Designing a helical minibinder against RfaH

The surface our binder covers is a largely hydrophobic face, built from strands, loops and neighbouring helices, on the transcription antitermination protein RfaH from Ferrimonas. Nothing here has been tested at the bench: structures and effects on binding alike are computed.

Target sequence: MQGWYLLYCKGKQEATAKMHLEQRQIACFLPETEVERLKGGKRVKELQPLFPNYLFVRFDPHITPIRSIRSVPGVSSLVKTDGQITPVETSLVVSLRQRDVASSSMRDLPEVGDRVRILEGPFAELEAVYAEPDGETRSMLLLQLLGKQQRLSMDNLSFGRL

Starting binder: GEEEKERLERELDEKHLELGQLFLQWFSLLTQLEKSKSREEKRILRRMIREKIRQIKRAMVEIARIEEELANQ

Folding the sequences together gives this model.
């Protein structure tokens, strides 16, 4: 059965690894997020990996040998638990890819700059800063994890004031 | 020199082994939280997730420190 697994790509080679794996017809997922940087005194939005140095790969270890994955340029290792590769639940990967959270309810929104805690989804329990509304049912949050601030659109029911 | 750079690179790889395992543990807890139907179980899982996030943050700080040292080689 195909499953999702986590690769470590040292030297931030996750995009390189993704390219080579996809050339071998092996499905990959590299979740990215926007970050703001100052270049020449202007705010510039750039995409960065959500989990720097890590890449999700989809394969069946009974059909595709683990060595075939590990030998791909840009791949350093498969992440293991107790000496065995550990699959990531497909529902988590789908949530990261689509972020398909819909809500019909409105509630009092935080003010810009308020600290909030994410309640559901792959970012549950992370702290963020409320940035601005993103339509009637969603808002933009500034997520601070993995050493960098990231902007994420989230359903208004999926976070709460600290 | 080159010997110090190699030591730091090994140390960096070791920390990423730790971080990768922390990510897997975090993902597992998130999945358990999503599937849980018990208020008591959810409370426990949320506490565990918060601790895991703290562990991840600590690992990432150490990785950043090692990366800074490597940049100075």
């Amino acid at each position: 059965m195909q499953g999702w697994y986590l690769l470590y790509c040292k030297g931030k080679q996750e995009a390189t690894a993704k390219m080579h794996l996809e050339q071998r017809q092996i499905a990959c997922f590299l979740p990215e997020t926007e970050v703001e940087r100052l270049k020449g005194g202007k705010r510039v939005k750039e995409l960065q990996p959500l989990f720097p140095n890590y890449l999700f790969v989809r394969f069946d270890p009974h059909i595709t040998p683990i060595r075939s994955i590990r030998s791909v340029p840009g791949v350093s290792s498969l992440v293991k638990t107790d000496g065995q590769i550990t699959p990531v639940e497909t529902s988590l990967v789908v949530s990261l890819r689509q972020r398909d959270v819909a809500s019909s309810s409105m509630r009092d929104l935080p003010e810009v700059g308020d600290r909030v805690r994410i309640l559901e989804g792959p970012f549950a329990e992370l702290e963020a800063v409320y940035a601005e509304p993103d339509g009637e049912t969603r808002s933009m949050l500034l997520l601070q994890l993995l050493g960098k601030q990231q902007r994420l659109s989230m359903d208004n029911l999926s976070f709460g004031r600290l | 020199g080159e010997e110090e750079k190699e030591r730091l690179e090994r140390e960096l790889d070791e920390k990423h082994l730790e971080l990768g395992q922390l990510f897997l543990q975090w993902f597992s807890l998130l999945t358990q939280l999503e599937k849980s139907k018990s208020r008591e179980e959810k409370r426990i899982l949320r506490r565990m997730i918060r601790e895991k996030i703290r562990q991840i943050k600590r690992a990432m700080v150490e990785i950043a420190r090692i990366e800074e040292e490597l940049a100075n080689q």

The binder has two helices. Each round mutates the running best, which is initially the starting design, and mutations always refer to binder residues.

Round 1. With L24Q/I56L, predicted association with the target deteriorates sharply. L24 in helix 1 normally rests against target L6 and V79, while I56 in helix 2 only grazes target L146. The variant cannot be placed reliably. A polar amide plausibly suits that greasy patch poorly, but either mutation could contribute.

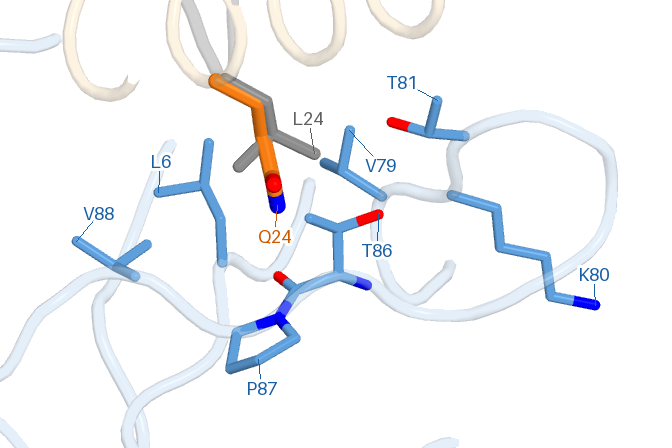
L24Q overlaid on the earlier pose near target L6 and V79, with the old side chain gray, the new one orange and target residues blue. These views use one predicted model apiece and draw its polar contacts as dashes; the description keeps to bonds found in a majority of the models.

Round 2. The T31M/E67Y variant is predicted to associate far less readily than the running best. T31 lies against target E89, whereas E67 in helix 2 has no lasting contact. Methionine might crowd that spot, but without a dependable pose the cause stays open.

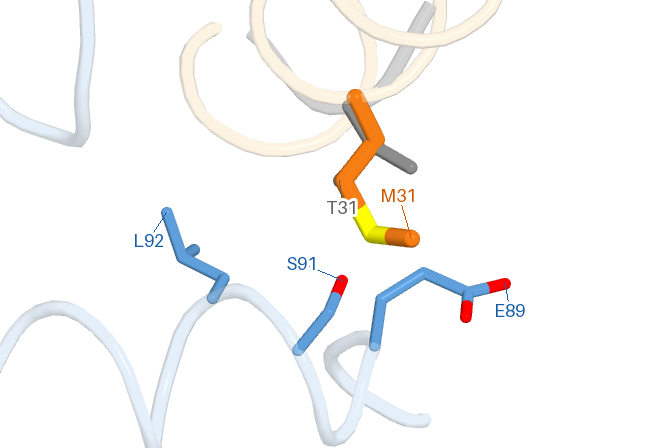
T31M overlaid on the earlier pose near target E89, S91 and L92.

Round 3. The takeaway for L19A/L24F is that predicted binding deteriorates badly. In the running best, L19 leans on target Y54 and L24 on target L6 and V79. Alanine offers less hydrophobic surface and phenylalanine needs more room. Either could matter, and the placement is again uncertain.

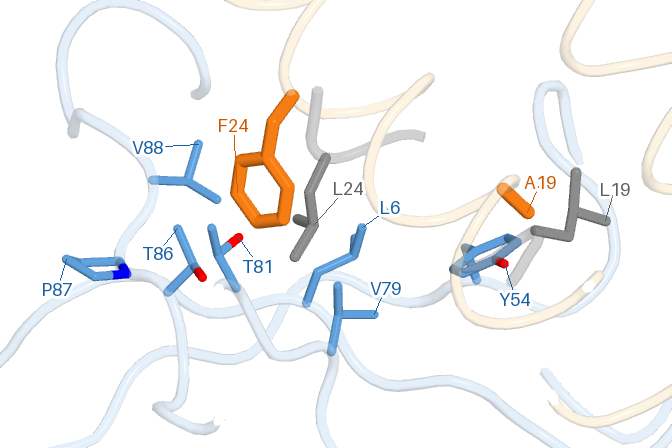
L24F and L19A with target L6, Y54 and V79.

Round 4. Predicted binding strength for L24N is far lower than for the running best, and no trustworthy pose emerges. This single mutation isolates position 24. Asparagine is close to leucine in size but polar, so we infer that target L6 and V79 need a hydrophobic partner.

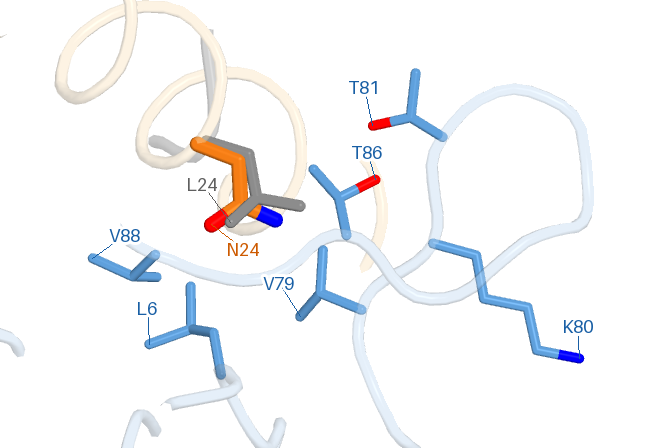
L24N overlaid on the earlier pose near target L6 and V79.

Round 5. With L24Y/E34A, modelled association weakens greatly. Y24 touches target V79, T81, T86 and V88 and hydrogen-bonds to the T86 backbone, but leaves L6. A34 gives up a faint contact with target S91, and the binder loses other contacts with target Y54, A124 and E125. Both aromatic trials at position 24 hint that shape matters too, though each carries a second mutation.

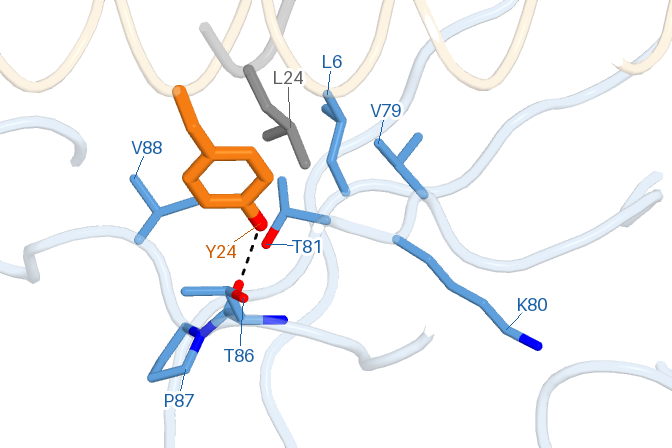
L24Y among target L6, V79, T81, T86 and V88.

Round 6. The F23Y/W26F variant is predicted to associate more readily than the running best. Both positions sit in helix 1. Y23 retains target F51 and Y54 while giving up L6 and L146, and the smaller ring at 26 moves from target F51 to L145. The two rings may share this hydrophobic surface more comfortably, although their effects cannot be separated. Both mutations are carried forward.

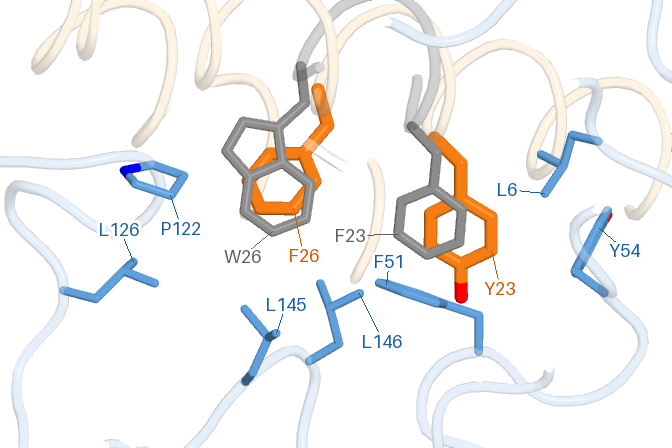
F23Y and W26F with target F51, Y54 and L145.

Round 7. The takeaway for F27L is that computed binding deteriorates. F27 nestles among target F51, F56, V88 and L92. Leucine keeps the last three but loses F51, and the binder shifts. An aromatic ring probably fills this hollow better than a shorter aliphatic chain.

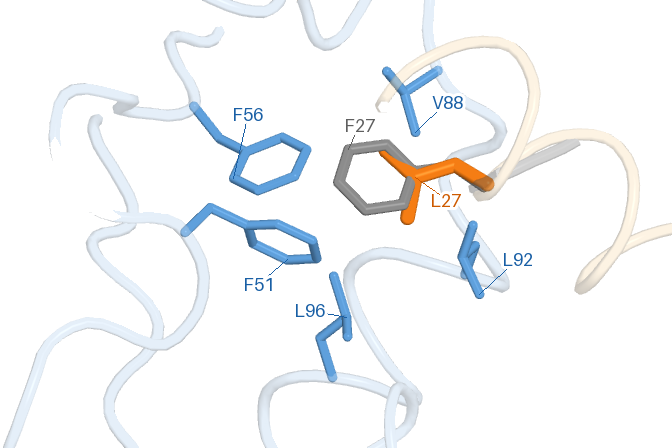
F27L near target F51, F56, V88 and L92, with the old binder overlaid on the new pose.

Round 8. Predicted binding strength for G20Y/F26M is much lower than for the running best. G20 makes a backbone hydrogen bond to target Y54. Tyrosine keeps it and adds contacts with target L6, Y54 and F56, but in a different pose, where M26 leaves target L145 and merely brushes M106. Glycine may be what lets helix 1 lie close, though losing the ring at 26 could also hurt.

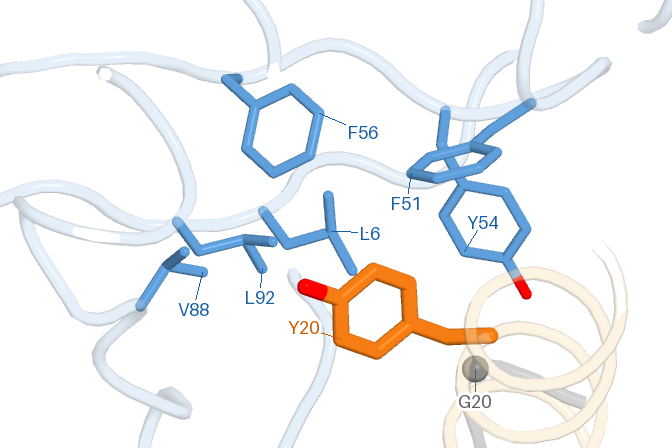
G20Y near target L6, Y54 and F56, with the old binder overlaid on the new pose.

Round 9. With F27W/R50A, predicted association falls steeply. W27 keeps target F51, F56 and L92 but trades V88 for L6. A50 touches target E120, where the arginine had no stable partner. The binder shifts, gaining contacts at L24 and T31 but breaking the salt bridge from its K35 to target E89. Tryptophan may be too bulky, although it is not tested alone.

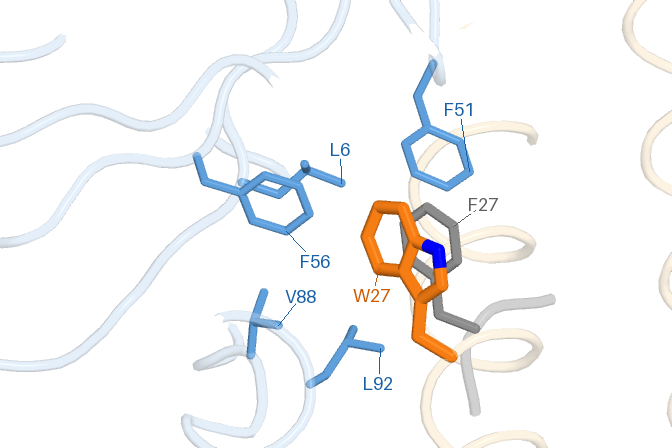
F27W with target L6, F51, F56, V88 and L92.

Round 10. The E34F variant is predicted to associate about as readily as the running best. E34, late in helix 1, only skims target S95, and phenylalanine finds no regular partner in a shifted pose. A hydrophobic ring presumably gains little with nothing to bury against, and we keep the glutamate.

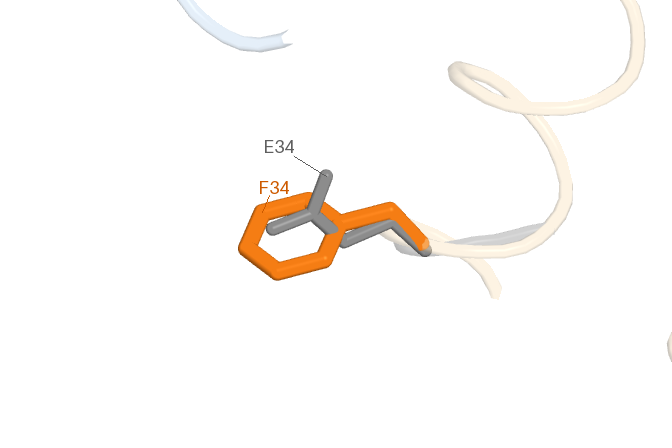
E34F with the old binder overlaid on the new pose and no target residue close enough to draw.

Round 11. The takeaway for H16G/F27W is that predicted binding deteriorates. Glycine keeps the backbone hydrogen bond to target Y54 but loses histidine's other hydrogen bond there and its contacts with target Y8 and N53. W27 again swaps target V88 for L6. The pose shifts, breaking the K35 salt bridge and the hydrogen bond from binder D13 to target Y8. Both tryptophan variants lose that salt bridge, which suggests the larger ring displaces the helix.

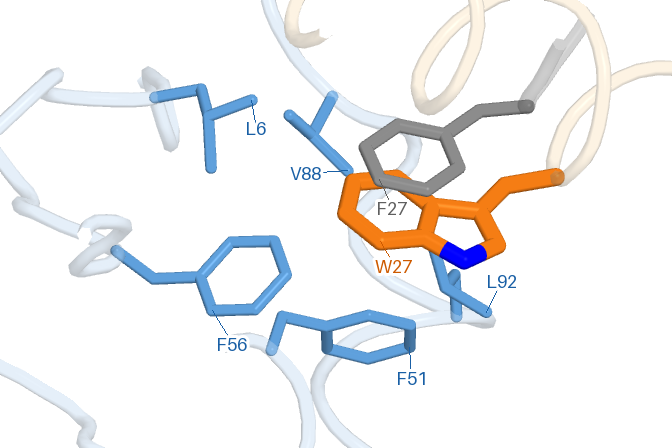
F27W among target L6, F51, F56 and L92.

Round 12. Computed binding strength for G20Y/K35R is far below that of the running best, with no reliable placement. Arginine could in principle preserve lysine's salt bridge to target E89. Suspicion therefore falls on tyrosine crowding the backbone approach to target Y54, consistent with round 8, although neither round isolates it.

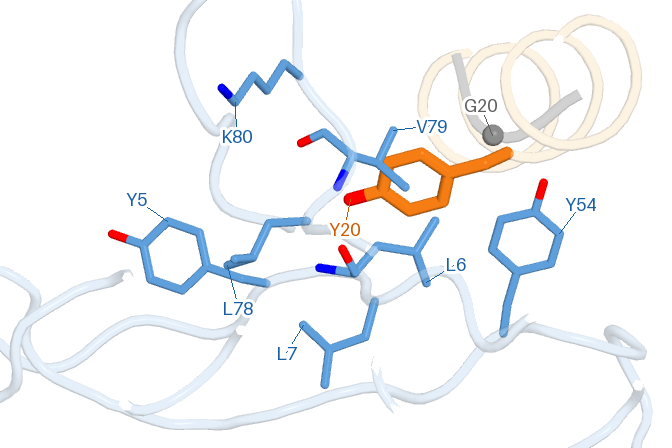
G20Y overlaid on the earlier pose near target L6, Y54 and V79.

Round 13. With K57I, predicted association improves. K57 in helix 2 has no persistent contact, whereas isoleucine lies against target K148 and Q149. The binder shifts, so that F26 also reaches target L142 and E34 forms a salt bridge with target R138. Replacing a positive charge with a nonpolar branch may let helix 2 settle beside K148. This mutation joins the running best.

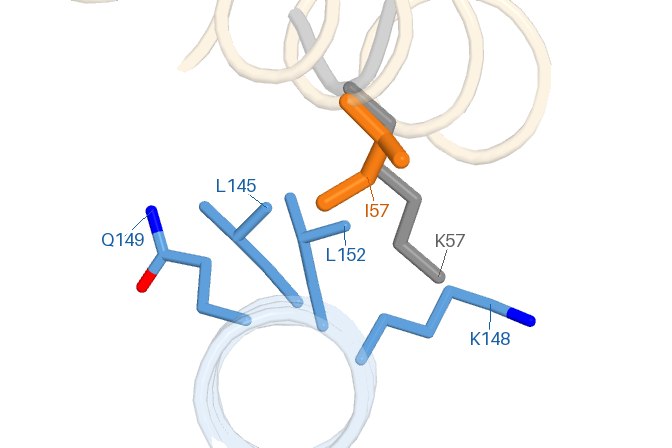
K57I near target L145, K148, Q149 and L152, with the old binder overlaid on the new pose.

Round 14. The L30Q/R39H variant is predicted to associate far less readily than the running best. L30 in helix 1 sits against target R138 and L141, while glutamine only grazes G121 and A124. In helix 2, H39 loses arginine's salt bridge to target D134. The pose slides, taking F26 from target L142 and L145 to P122. Lost hydrophobic contact and lost charge pairing are both plausible causes.

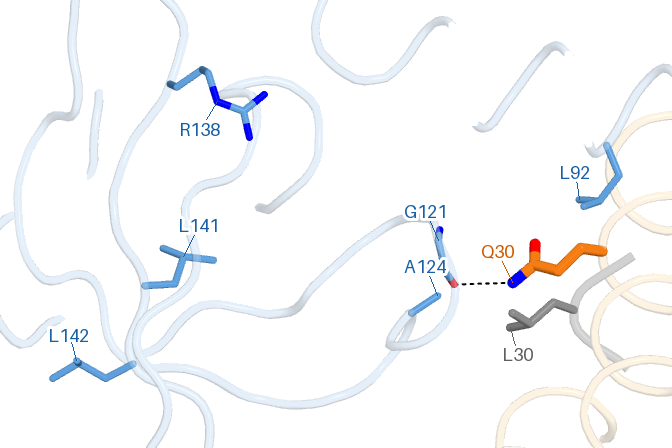
L30Q with target G121, A124, R138 and L141.

Round 15. The takeaway for Y23F/I53F is that modelled binding deteriorates severely. F23 still meets target F51 and Y54, but lacks the hydroxyl for the hydrogen bond Y23 now makes to target Q149. Position 53 moves from target L145 and K148 to F123 and L126, and the shift pulls F26 off target L142 and L145. The missing hydroxyl, the added bulk or both may be responsible.

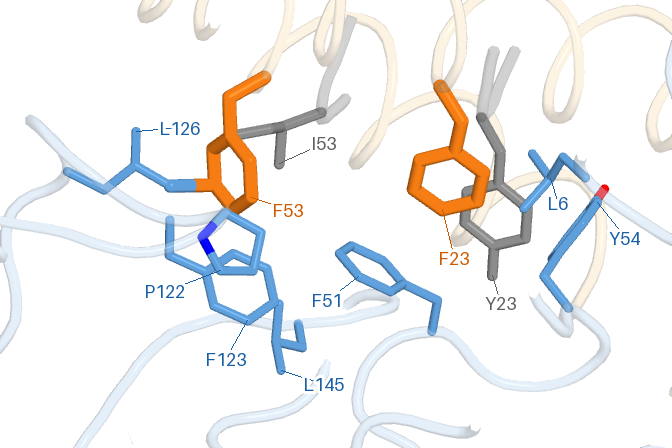
Y23F and I53F with target F51, Y54, F123, L126 and L145.

Round 16. Predicted binding strength for H16F/Q21A is higher than for the running best. F16 gives up one hydrogen bond to target Y54 but keeps the backbone one, and lies against target Y8, N53 and Y54. A21 loses glutamine's hydrogen bond to the target K80 backbone and only brushes that loop, while L24 gains target T81. Closer nonpolar contact may outweigh the lost bonds, though the credit cannot be divided. Both mutations are kept.

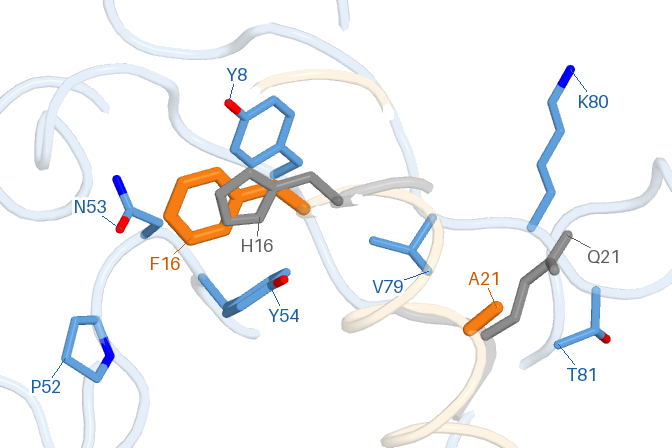
H16F and Q21A with target Y8, N53, Y54, V79, K80 and T81.

The best design overall carries H16F/Q21A/F23Y/W26F/K57I. It is predicted to bind far better than the start, with a confidently modelled interface.

Final binder: GEEEKERLERELDEKFLELGALYLQFFSLLTQLEKSKSREEKRILRRMIREKIRQIIRAMVEIARIEEELANQ

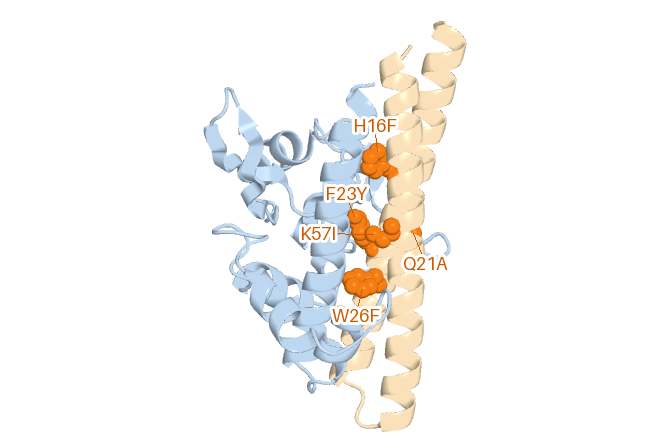
The whole final complex, with the target pale blue, the binder pale orange and side chains that differ from the start as orange spheres.

What does this target want? The predictions favor a hydrophobic stripe along binder helix 1, matched to the target in size. That means leucine at 24 for target L6 and V79, and phenylalanine at 27 for F51, F56, V88 and L92. Rings at 16 and 23 flank target Y54, with glycine at 20 between them and the hydroxyl of Y23 reaching target Q149. Binder F26 covers target L142 and L145, and L30 lies against R138. Around the stripe, binder D13, E34 and K35 pair with target K10, R138 and E89, respectively.

Helix 2 adds nonpolar support, with I49, I56, M60 and V61 along target L141, L145, Q149 and L152. Isoleucine is favored over lysine at 57, perhaps through the overall pose, since it keeps no steady contact in the final model.

The predictions argue most directly against a polar residue at 24 and against shrinking F27 to leucine. Paired mutations also caution against rings at 20, 24 and 53, tryptophan at 27 and glutamine at 30.